# Mutating a minibinder against an intein splicing region

The target is the intein N-terminal splicing region from *Anaeromicropila populeti*.

Target sequence: MNGGCFVAGTLVLTEDGQKPIEEVKAGDIVQSENPETGEKACKKVVRTFVHMKDELIHVWIAGEEIITTREHPFYVEGEGFVGADDLQRGDRVRLECGKQALVEQVTVEKLTNMVKVYNFEVEDFHTYYDTSITIVYNDSITSYRSNTL

Starting binder: GILEKLEELKDEVFEIEYKIHKILQKIFDKIKDKFEKLIEKLGGKAKEIVKKEYKEFRKLKFKIMQKSKKIFDKIINKIEKVEEKVEKILKQ

Predicted structure:
Amino acid sequence: MNGGCFVAGTLVLTEDGQKPIEEVKAGDIVQSENPETGEKACKKVVRTFVHMKDELIHVWIAGEEIITTREHPFYVEGEGFVGADDLQRGDRVRLECGKQALVEQVTVEKLTNMVKVYNFEVEDFHTYYDTSITIVYNDSITSYRSNTL
Amino acid sequence: GILEKLEELKDEVFEIEYKIHKILQKIFDKIKDKFEKLIEKLGGKAKEIVKKEYKEFRKLKFKIMQKSKKIFDKIINKIEKVEEKVEKILKQ
Repeated sequence: MNGGCFVAGTLVLTEDGQKPIEEVKAGDIVQSENPETGEKACKKVVRTFVHMKDELIHVWIAGEEIITTREHPFYVEGEGFVGADDLQRGDRVRLECGKQALVEQVTVEKLTNMVKVYNFEVEDFHTYYDTSITIVYNDSITSYRSNTL
Repeated sequence: GILEKLEELKDEVFEIEYKIHKILQKIFDKIKDKFEKLIEKLGGKAKEIVKKEYKEFRKLKFKIMQKSKKIFDKIINKIEKVEEKVEKILKQ
């Protein structure tokens, strides 16, 4: 059971600028935000995850494209968390504390071959920024998987 | 040994979780498809009512998926607690 993941080439905001998610490794330092308080700090990547998927969700927000998995949570203002596959054009999603944007388009891509998707766990705050437009919450299963993968 | 069998049990639980997830997703996809078709067909106030019901549906879907995750996490945690007890006994 995994939360949302992203395709290769998805940019993650590190202490030194942007880095493709497939290049993120344990020990890397990423920018993070405490989702309860809004405190921003650089935090360490604890571990990384790779999964195989045969469907991808394309979400366009603020002129940017996010390519993610069906289950990836977005916080919709006035509603709470909604999976990427259920977003609709016109939904107002939270980017970071105090900022939001409208969903412009959502499409489903079905693949004939499986592709790799990536995520990672961040210490303390358990969040990171993808591309610069959304806060990504870490997958809550991370504590279990540390012993097997 | 016993620790290896406990790891196999965890793998079986993950496989069950995956299968349940696929079943739930298939059911939700069918419901979502019906909402989408109605919204395309309707106009005016009726369309807005159905859009509001879709929003309630997608909130419920997310909660159901989260509850499923919590149930399986609890099962895994119990197995891990047994593993911890077995490890202590084997080290005595």

All structures and binding outcomes here are computed predictions, not measurements.

## 1. K32H and Y54N

With K32H and Y54N, the starting binder, our first template, is predicted to form its complex far less readily. In the template, K32 on helix 1 salt-bridges target D86 and hydrogen-bonds the D85 backbone. Y54 on helix 2 hydrogen-bonds the backbone of target D86 and rests against Q88. Shorter, largely uncharged replacements may fail to reach this acidic loop, but the mutant has no reliable pose to inspect.

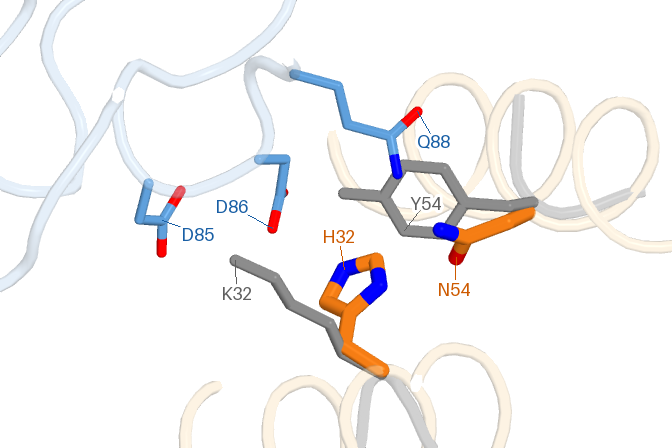
K32H and Y54N overlaid on the template's pose near target D85, D86 and Q88, with old side chains gray, new ones orange and target residues blue. In every panel, a dashed line is a polar contact in that particular model; a bond that most other predictions lack is treated as absent in the text.

## 2. K61H and I76F

The K61H and I76F substitutions sharply reduce predicted affinity. On the template's second helix, K61 pairs with target D85 and D86, while I76 touches target Y144. The mutant's placement is uncertain. Losing a positive charge beside two carboxylates is a plausible cause, though the bulkier F76 may contribute.

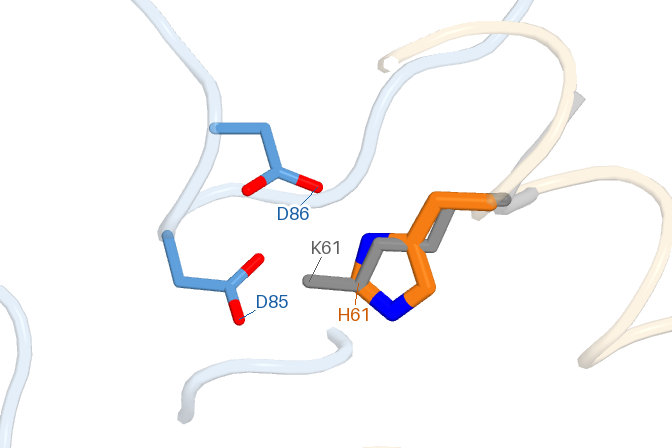
K61H overlaid on the template's pose beside target D85 and D86.

## 3. I39F and K69A

I39F and K69A leave the modelled binder about as potent at binding the target. Position 39 on helix 1 goes from no lasting contact to grazing target Q88. On helix 2, A69 gives up lysine's hydrogen bond to target S140 and only brushes M1 in a shifted pose. That bond appears dispensable, and the template stays.

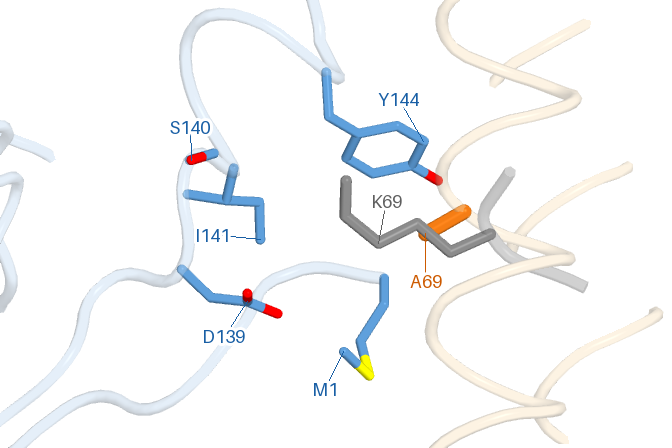
K69A with target M1, S140 and Y144.

## 4. K32Y and R58K

Per the model, K32Y with R58K probably lowers affinity a great deal. Template R58 on helix 2 salt-bridges target E79 and D91, lies against V82 and D86, and hydrogen-bonds the D86 backbone. Lysine keeps the charge but lacks the branched guanidinium that can serve several partners, and Y32 cannot salt-bridge target D86. With no dependable pose, either loss could be responsible.

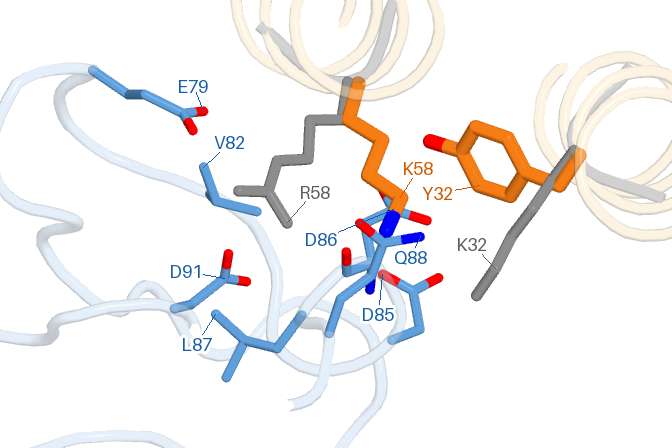
R58K and K32Y overlaid on the template's pose near target E79, D85, D86 and D91.

## 5. F62V and K69R

The F62V/K69R mutant's predicted engagement with the target fades. F62, in the middle of helix 2, covers target P73, F81 and V82, whereas valine reaches only V82. R69 trades the bond to target S140 for a salt bridge with E71, close to the like-charged K53. As the pose shifts, helix 1 gains contacts with target H51, K53 and D54, but binder Y54 loses its hold and R58 leaves target V82. The gains apparently do not compensate.

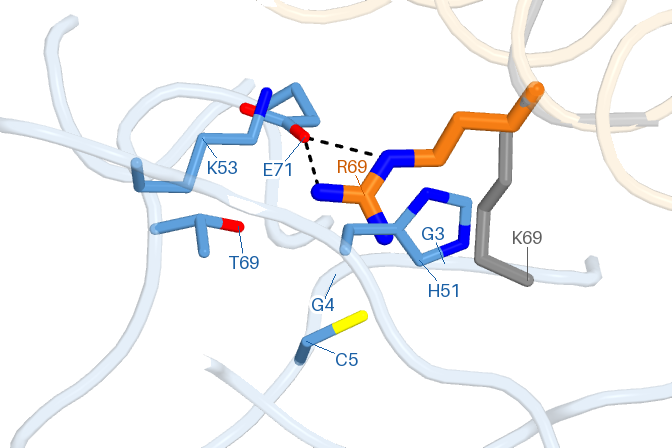
K69R near target H51, K53 and E71, with the template overlaid on the new pose.

## 6. K59V

If the binder undergoes K59V, its complex is expected to form more readily. K59 on helix 2 lies against target E79 without a salt bridge; valine keeps that contact and adds G80. A compact nonpolar group may fit here better than a flexible charged one. The pose also shifts: K69 meets target N2, D73 nears the like-charged target D139, and Y54 loses its backbone hydrogen bond. This mutant becomes the template.

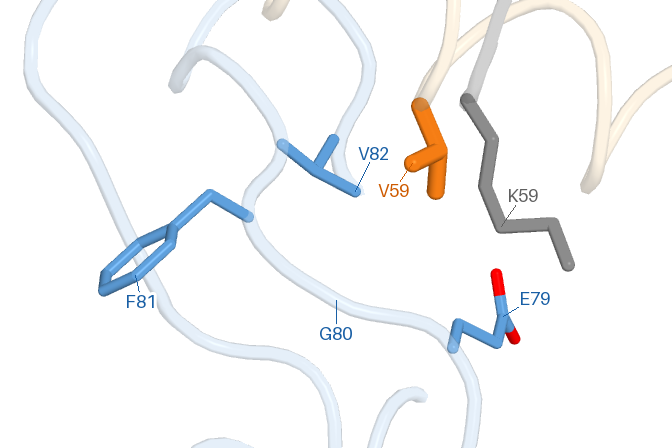
K59V beside target E79 and G80.

## 7. F14H, R58E and V59M

The F14H, R58E and V59M substitutions greatly reduce computed affinity. F14 on helix 1 has no stable contact in this template, and V59 touches target E79 and G80. R58E is the likeliest cause, since it puts a negative charge where arginine bridged target E79 and D91. The mutant yields no trustworthy pose, however, and the three effects cannot be separated.

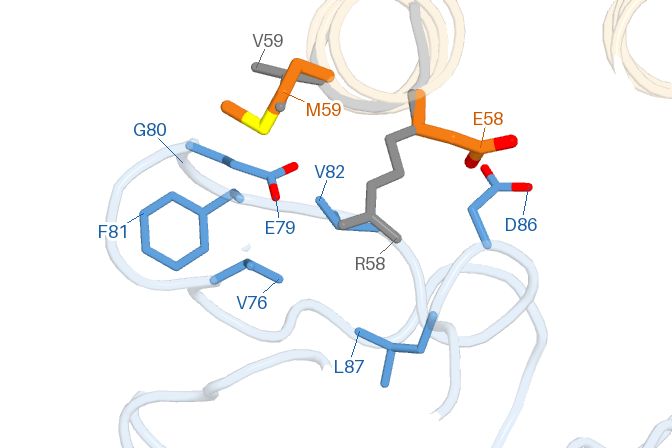
R58E and V59M overlaid on the template's pose near target E79, G80, V82 and D86.

## 8. F14E, F62M and D73F

F14E, F62M and D73F render the binder neither more nor less potent at binding in the prediction. Position 14 stays off the interface. M62 retains target P73, F81 and V82, suggesting that a long, flexible hydrophobe can stand in for the ring. F73 on helix 2 removes a possible repulsion with target D139 and touches M1 in a shifted pose, without net benefit. The template is unchanged.

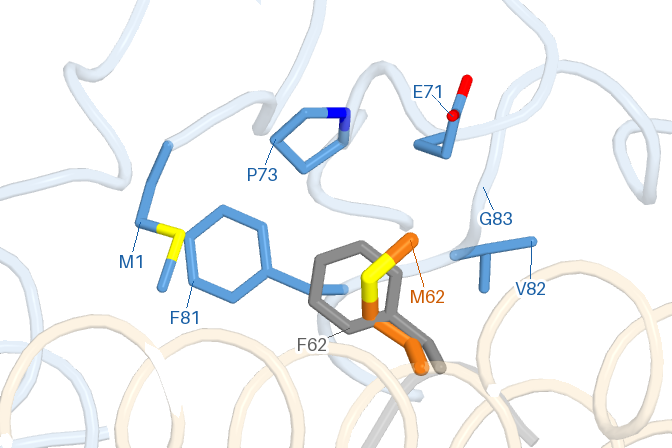
F62M with target P73, F81 and V82.

## 9. Q25Y, Y54F and Q66Y

Per the model, Q25Y, Y54F and Q66Y together probably boost affinity. On helix 2, Q66 only grazes target D139, while Y66 lies against target Y144 and hydrogen-bonds its backbone. Y25 on helix 1 still rests on target R70 but loses glutamine's hydrogen bond, and F54 only skims target Q88. The shifted pose brings F14 onto target M1 and separates D73 from target D139. The added aromatic surface may help, though no mutation is tested alone. All three enter the template.

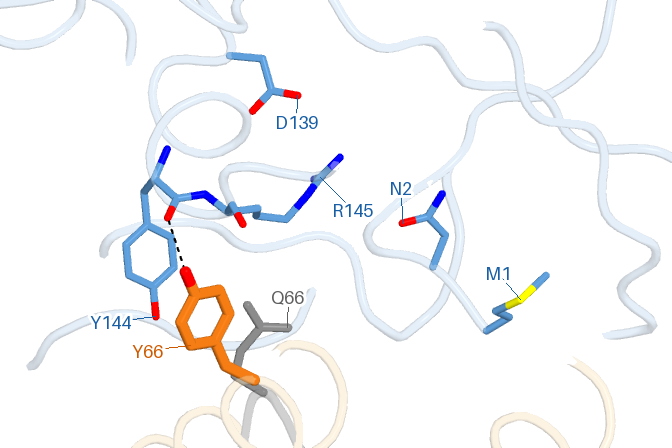
Q66Y with target D139 and Y144.

## 10. V59I and F62Y

The V59I/F62Y mutant's engagement likely fades steeply in the model. I59 touches target G80 as well as E79, which alone contacts V59 in this template. Y62 keeps target P73, F81 and V82 and swaps Y144 for M1. Binder E17 gains a backbone hydrogen bond to target M1, while F14 leaves M1 and K55 leaves target E79. These changes hardly explain so large a drop; a hydroxyl on a nonpolar patch or crowding at 59 may be costly.

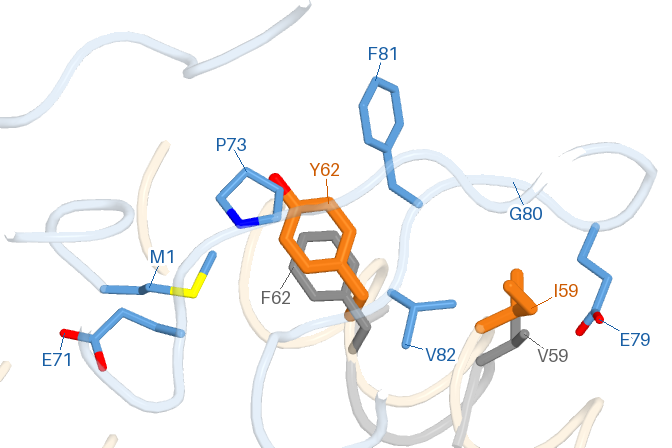
F62Y and V59I near target P73, E79, G80, F81 and V82.

## 11. K32R and Y66N

With K32R and Y66N, the complex is predicted to form about as readily. R32 keeps the salt bridge to target D86, loses the D85 backbone bond and approaches the positive target R70. N66 gives up target Y144 for I141, and binder K22 pairs with target D54. Either the Y144 contact is not essential or the changes offset each other. Neither mutation is kept.

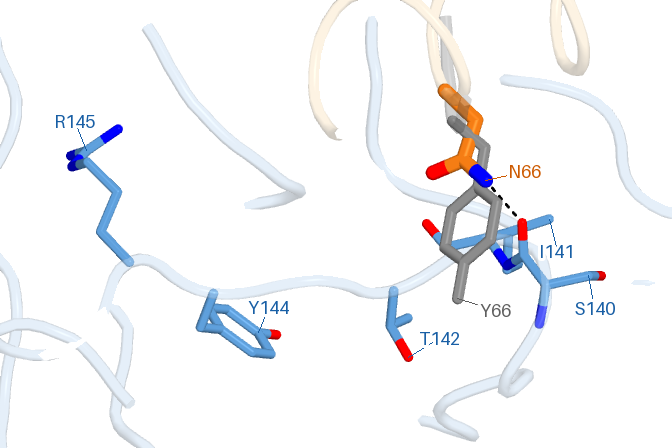
Y66N with target I141 and Y144.

## 12. F14R and Y25K

The F14R and Y25K substitutions strongly reduce modelled affinity. R14 loses the phenylalanine's contact with target M1. K25 salt-bridges target E71 instead of resting on R70, and K61 no longer packs against target D86. Since the binder tolerated E14 in an earlier pose, suspicion leans toward position 25, where a positive charge replaces a ring beside the target's arginine.

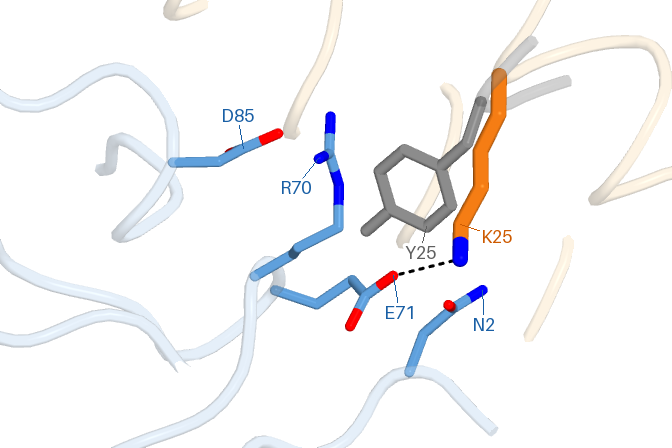
Y25K near target R70 and E71.

## 13. K51E

K51E leaves the binder's predicted binding potency essentially unchanged. Neither lysine nor glutamate at this helix 2 position makes lasting contact with the target, which presumably explains why a charge reversal is tolerated. The template keeps K51.

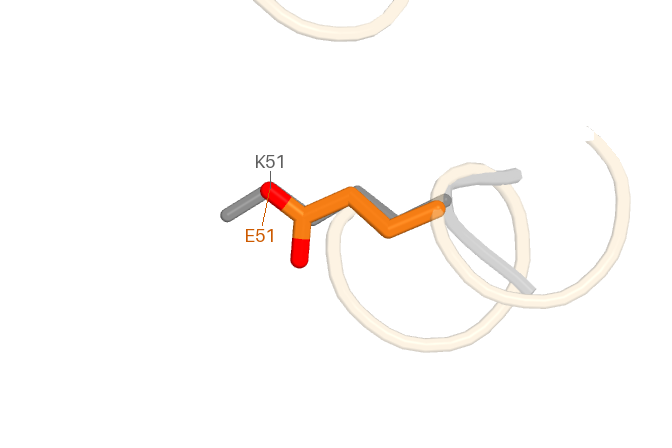
K51E, with no target residue near enough to be drawn.

## 14. F62V

Per the model, F62V alone probably lowers affinity. Valine retains target F81 and V82 but no longer reaches P73 or Y144. Binder E17 and Y25 pick up target M1 and E71, respectively, while F14 leaves M1 and K61 loses its packing against target D86. This isolates a mutation from mutant 5 and suggests that valine is too small for the hydrophobic patch.

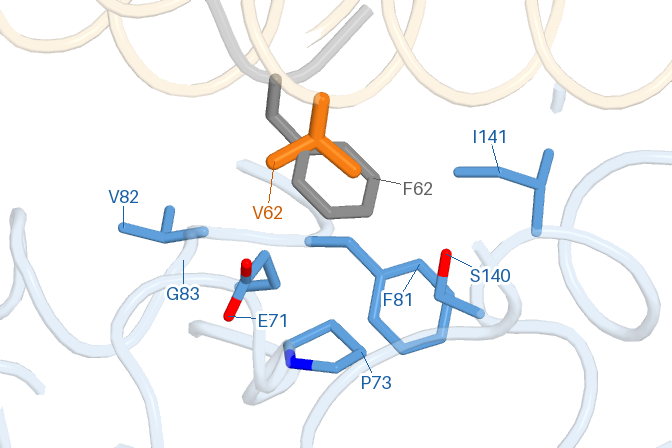
F62V with target P73, F81 and V82.

## 15. Y25F, V59I and K61R

The Y25F/V59I/K61R mutant's computed engagement falls away sharply. F25 keeps target R70 and adds E71, and I59 adds G80. R61 salt-bridges only target D86, where lysine also held D85, and K32 loses its bond to the D85 backbone. Weaker pairing with the acidic loop may explain the drop. V59I is also suspect: as in mutant 10, it coincides with K55 leaving target E79.

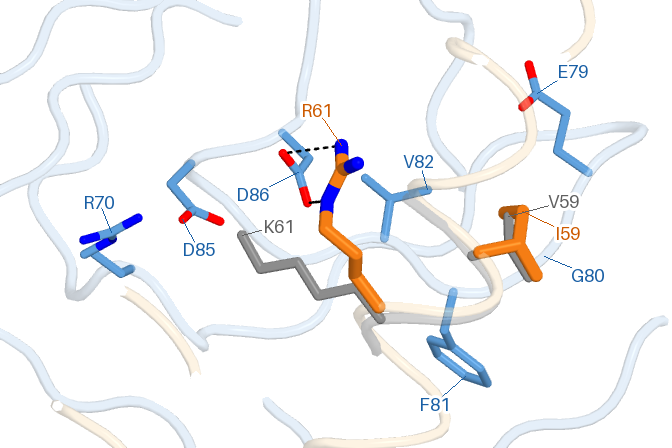
V59I and K61R near target E79, G80, D85 and D86.

## 16. K69R and K70R

If the binder undergoes K69R and K70R, its complex is expected to form as readily as before. Position 69 trades target N2 for M1. Next to it on helix 2, the binder's new R70 just brushes target I141, where lysine had no stable partner. These charge-preserving swaps seem to alter only peripheral contacts, and the template stays.

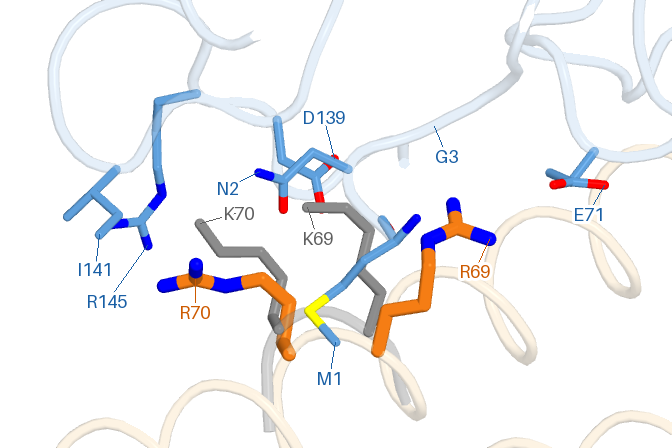
K69R and K70R near target M1, N2 and I141.

## 17. K32R and E56K

The K32R and E56K substitutions enhance predicted affinity. R32 keeps the D85 backbone bond and now salt-bridges both target D85 and D86, despite lying near target R70. Position 56 on helix 2 makes no stable contact before or after, though its new positive charge could suit the acidic surface from a distance. K32R brought no gain alongside Y66N, so the credit stays with the pair. Both join the template.

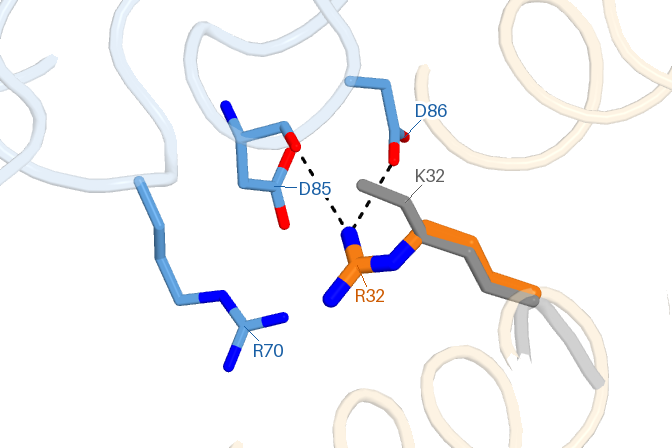
K32R with target R70, D85 and D86.

## 18. F62I, K69M and K70E

F62I, K69M and K70E render the modelled binder less potent at binding the target. I62 keeps target P73, F81 and V82 and adds G83. M69 moves from target M1 and N2 to G3 and E71, and E70 grazes target T142. The pose shifts, bringing Y66 to target G3 and E71 and K22 to target D54. The contacts do not explain the decline; a branched residue at 62 or the lost positive charges may matter.

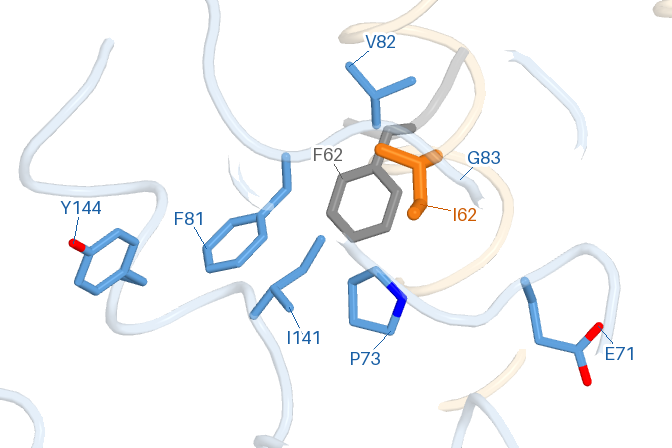
F62I with target P73, F81, V82 and G83.

## The final design

Mutant 17 is the best overall, carrying Q25Y, K32R, Y54F, E56K, K59V and Q66Y. It is predicted to bind far better than the starting design, with a confidently modelled interface.

Final binder: GILEKLEELKDEVFEIEYKIHKILYKIFDKIRDKFEKLIEKLGGKAKEIVKKEFKKFRVLKFKIMYKSKKIFDKIINKIEKVEEKVEKILKQ

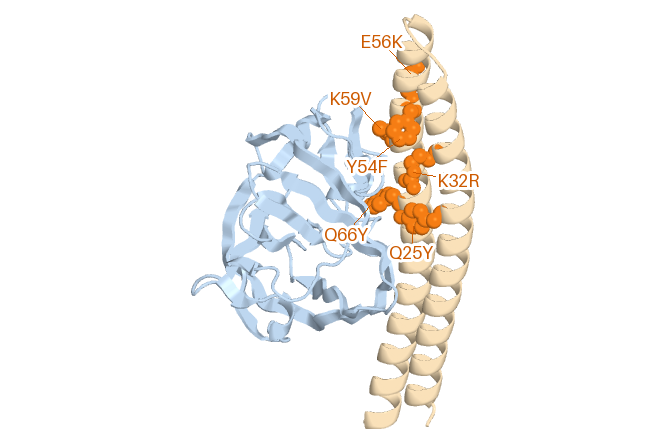
The final complex, with the target pale blue, the binder pale orange and side chains that differ from the start as orange spheres.

## What this target wants

The predictions favor positive side chains facing the target's acidic residues: R58 spanning E79 and D91, and K61 and R32 pairing with D85 and D86. Every mutant that changes 58 or 61, even conservatively, or removes the charge at 32 fares far worse, although each carries other mutations too.

They also favor a large hydrophobe at binder position 62, over target P73, F81 and V82. Phenylalanine serves, methionine appears tolerated, valine lowers predicted affinity, and tyrosine and isoleucine occur only in poorer mutants. At 59, beside target E79, valine improves on lysine, while isoleucine and methionine appear only in much poorer combinations.

Around this core, the predictions favor Y25 against target R70, F54 by Q88 and Y66 against Y144, supported as a group. Binder positions 51, 69 and 70 look more forgiving. The changes to avoid are disturbing the basic cluster, shrinking 62 to valine and, less certainly, enlarging V59 or placing lysine at 25.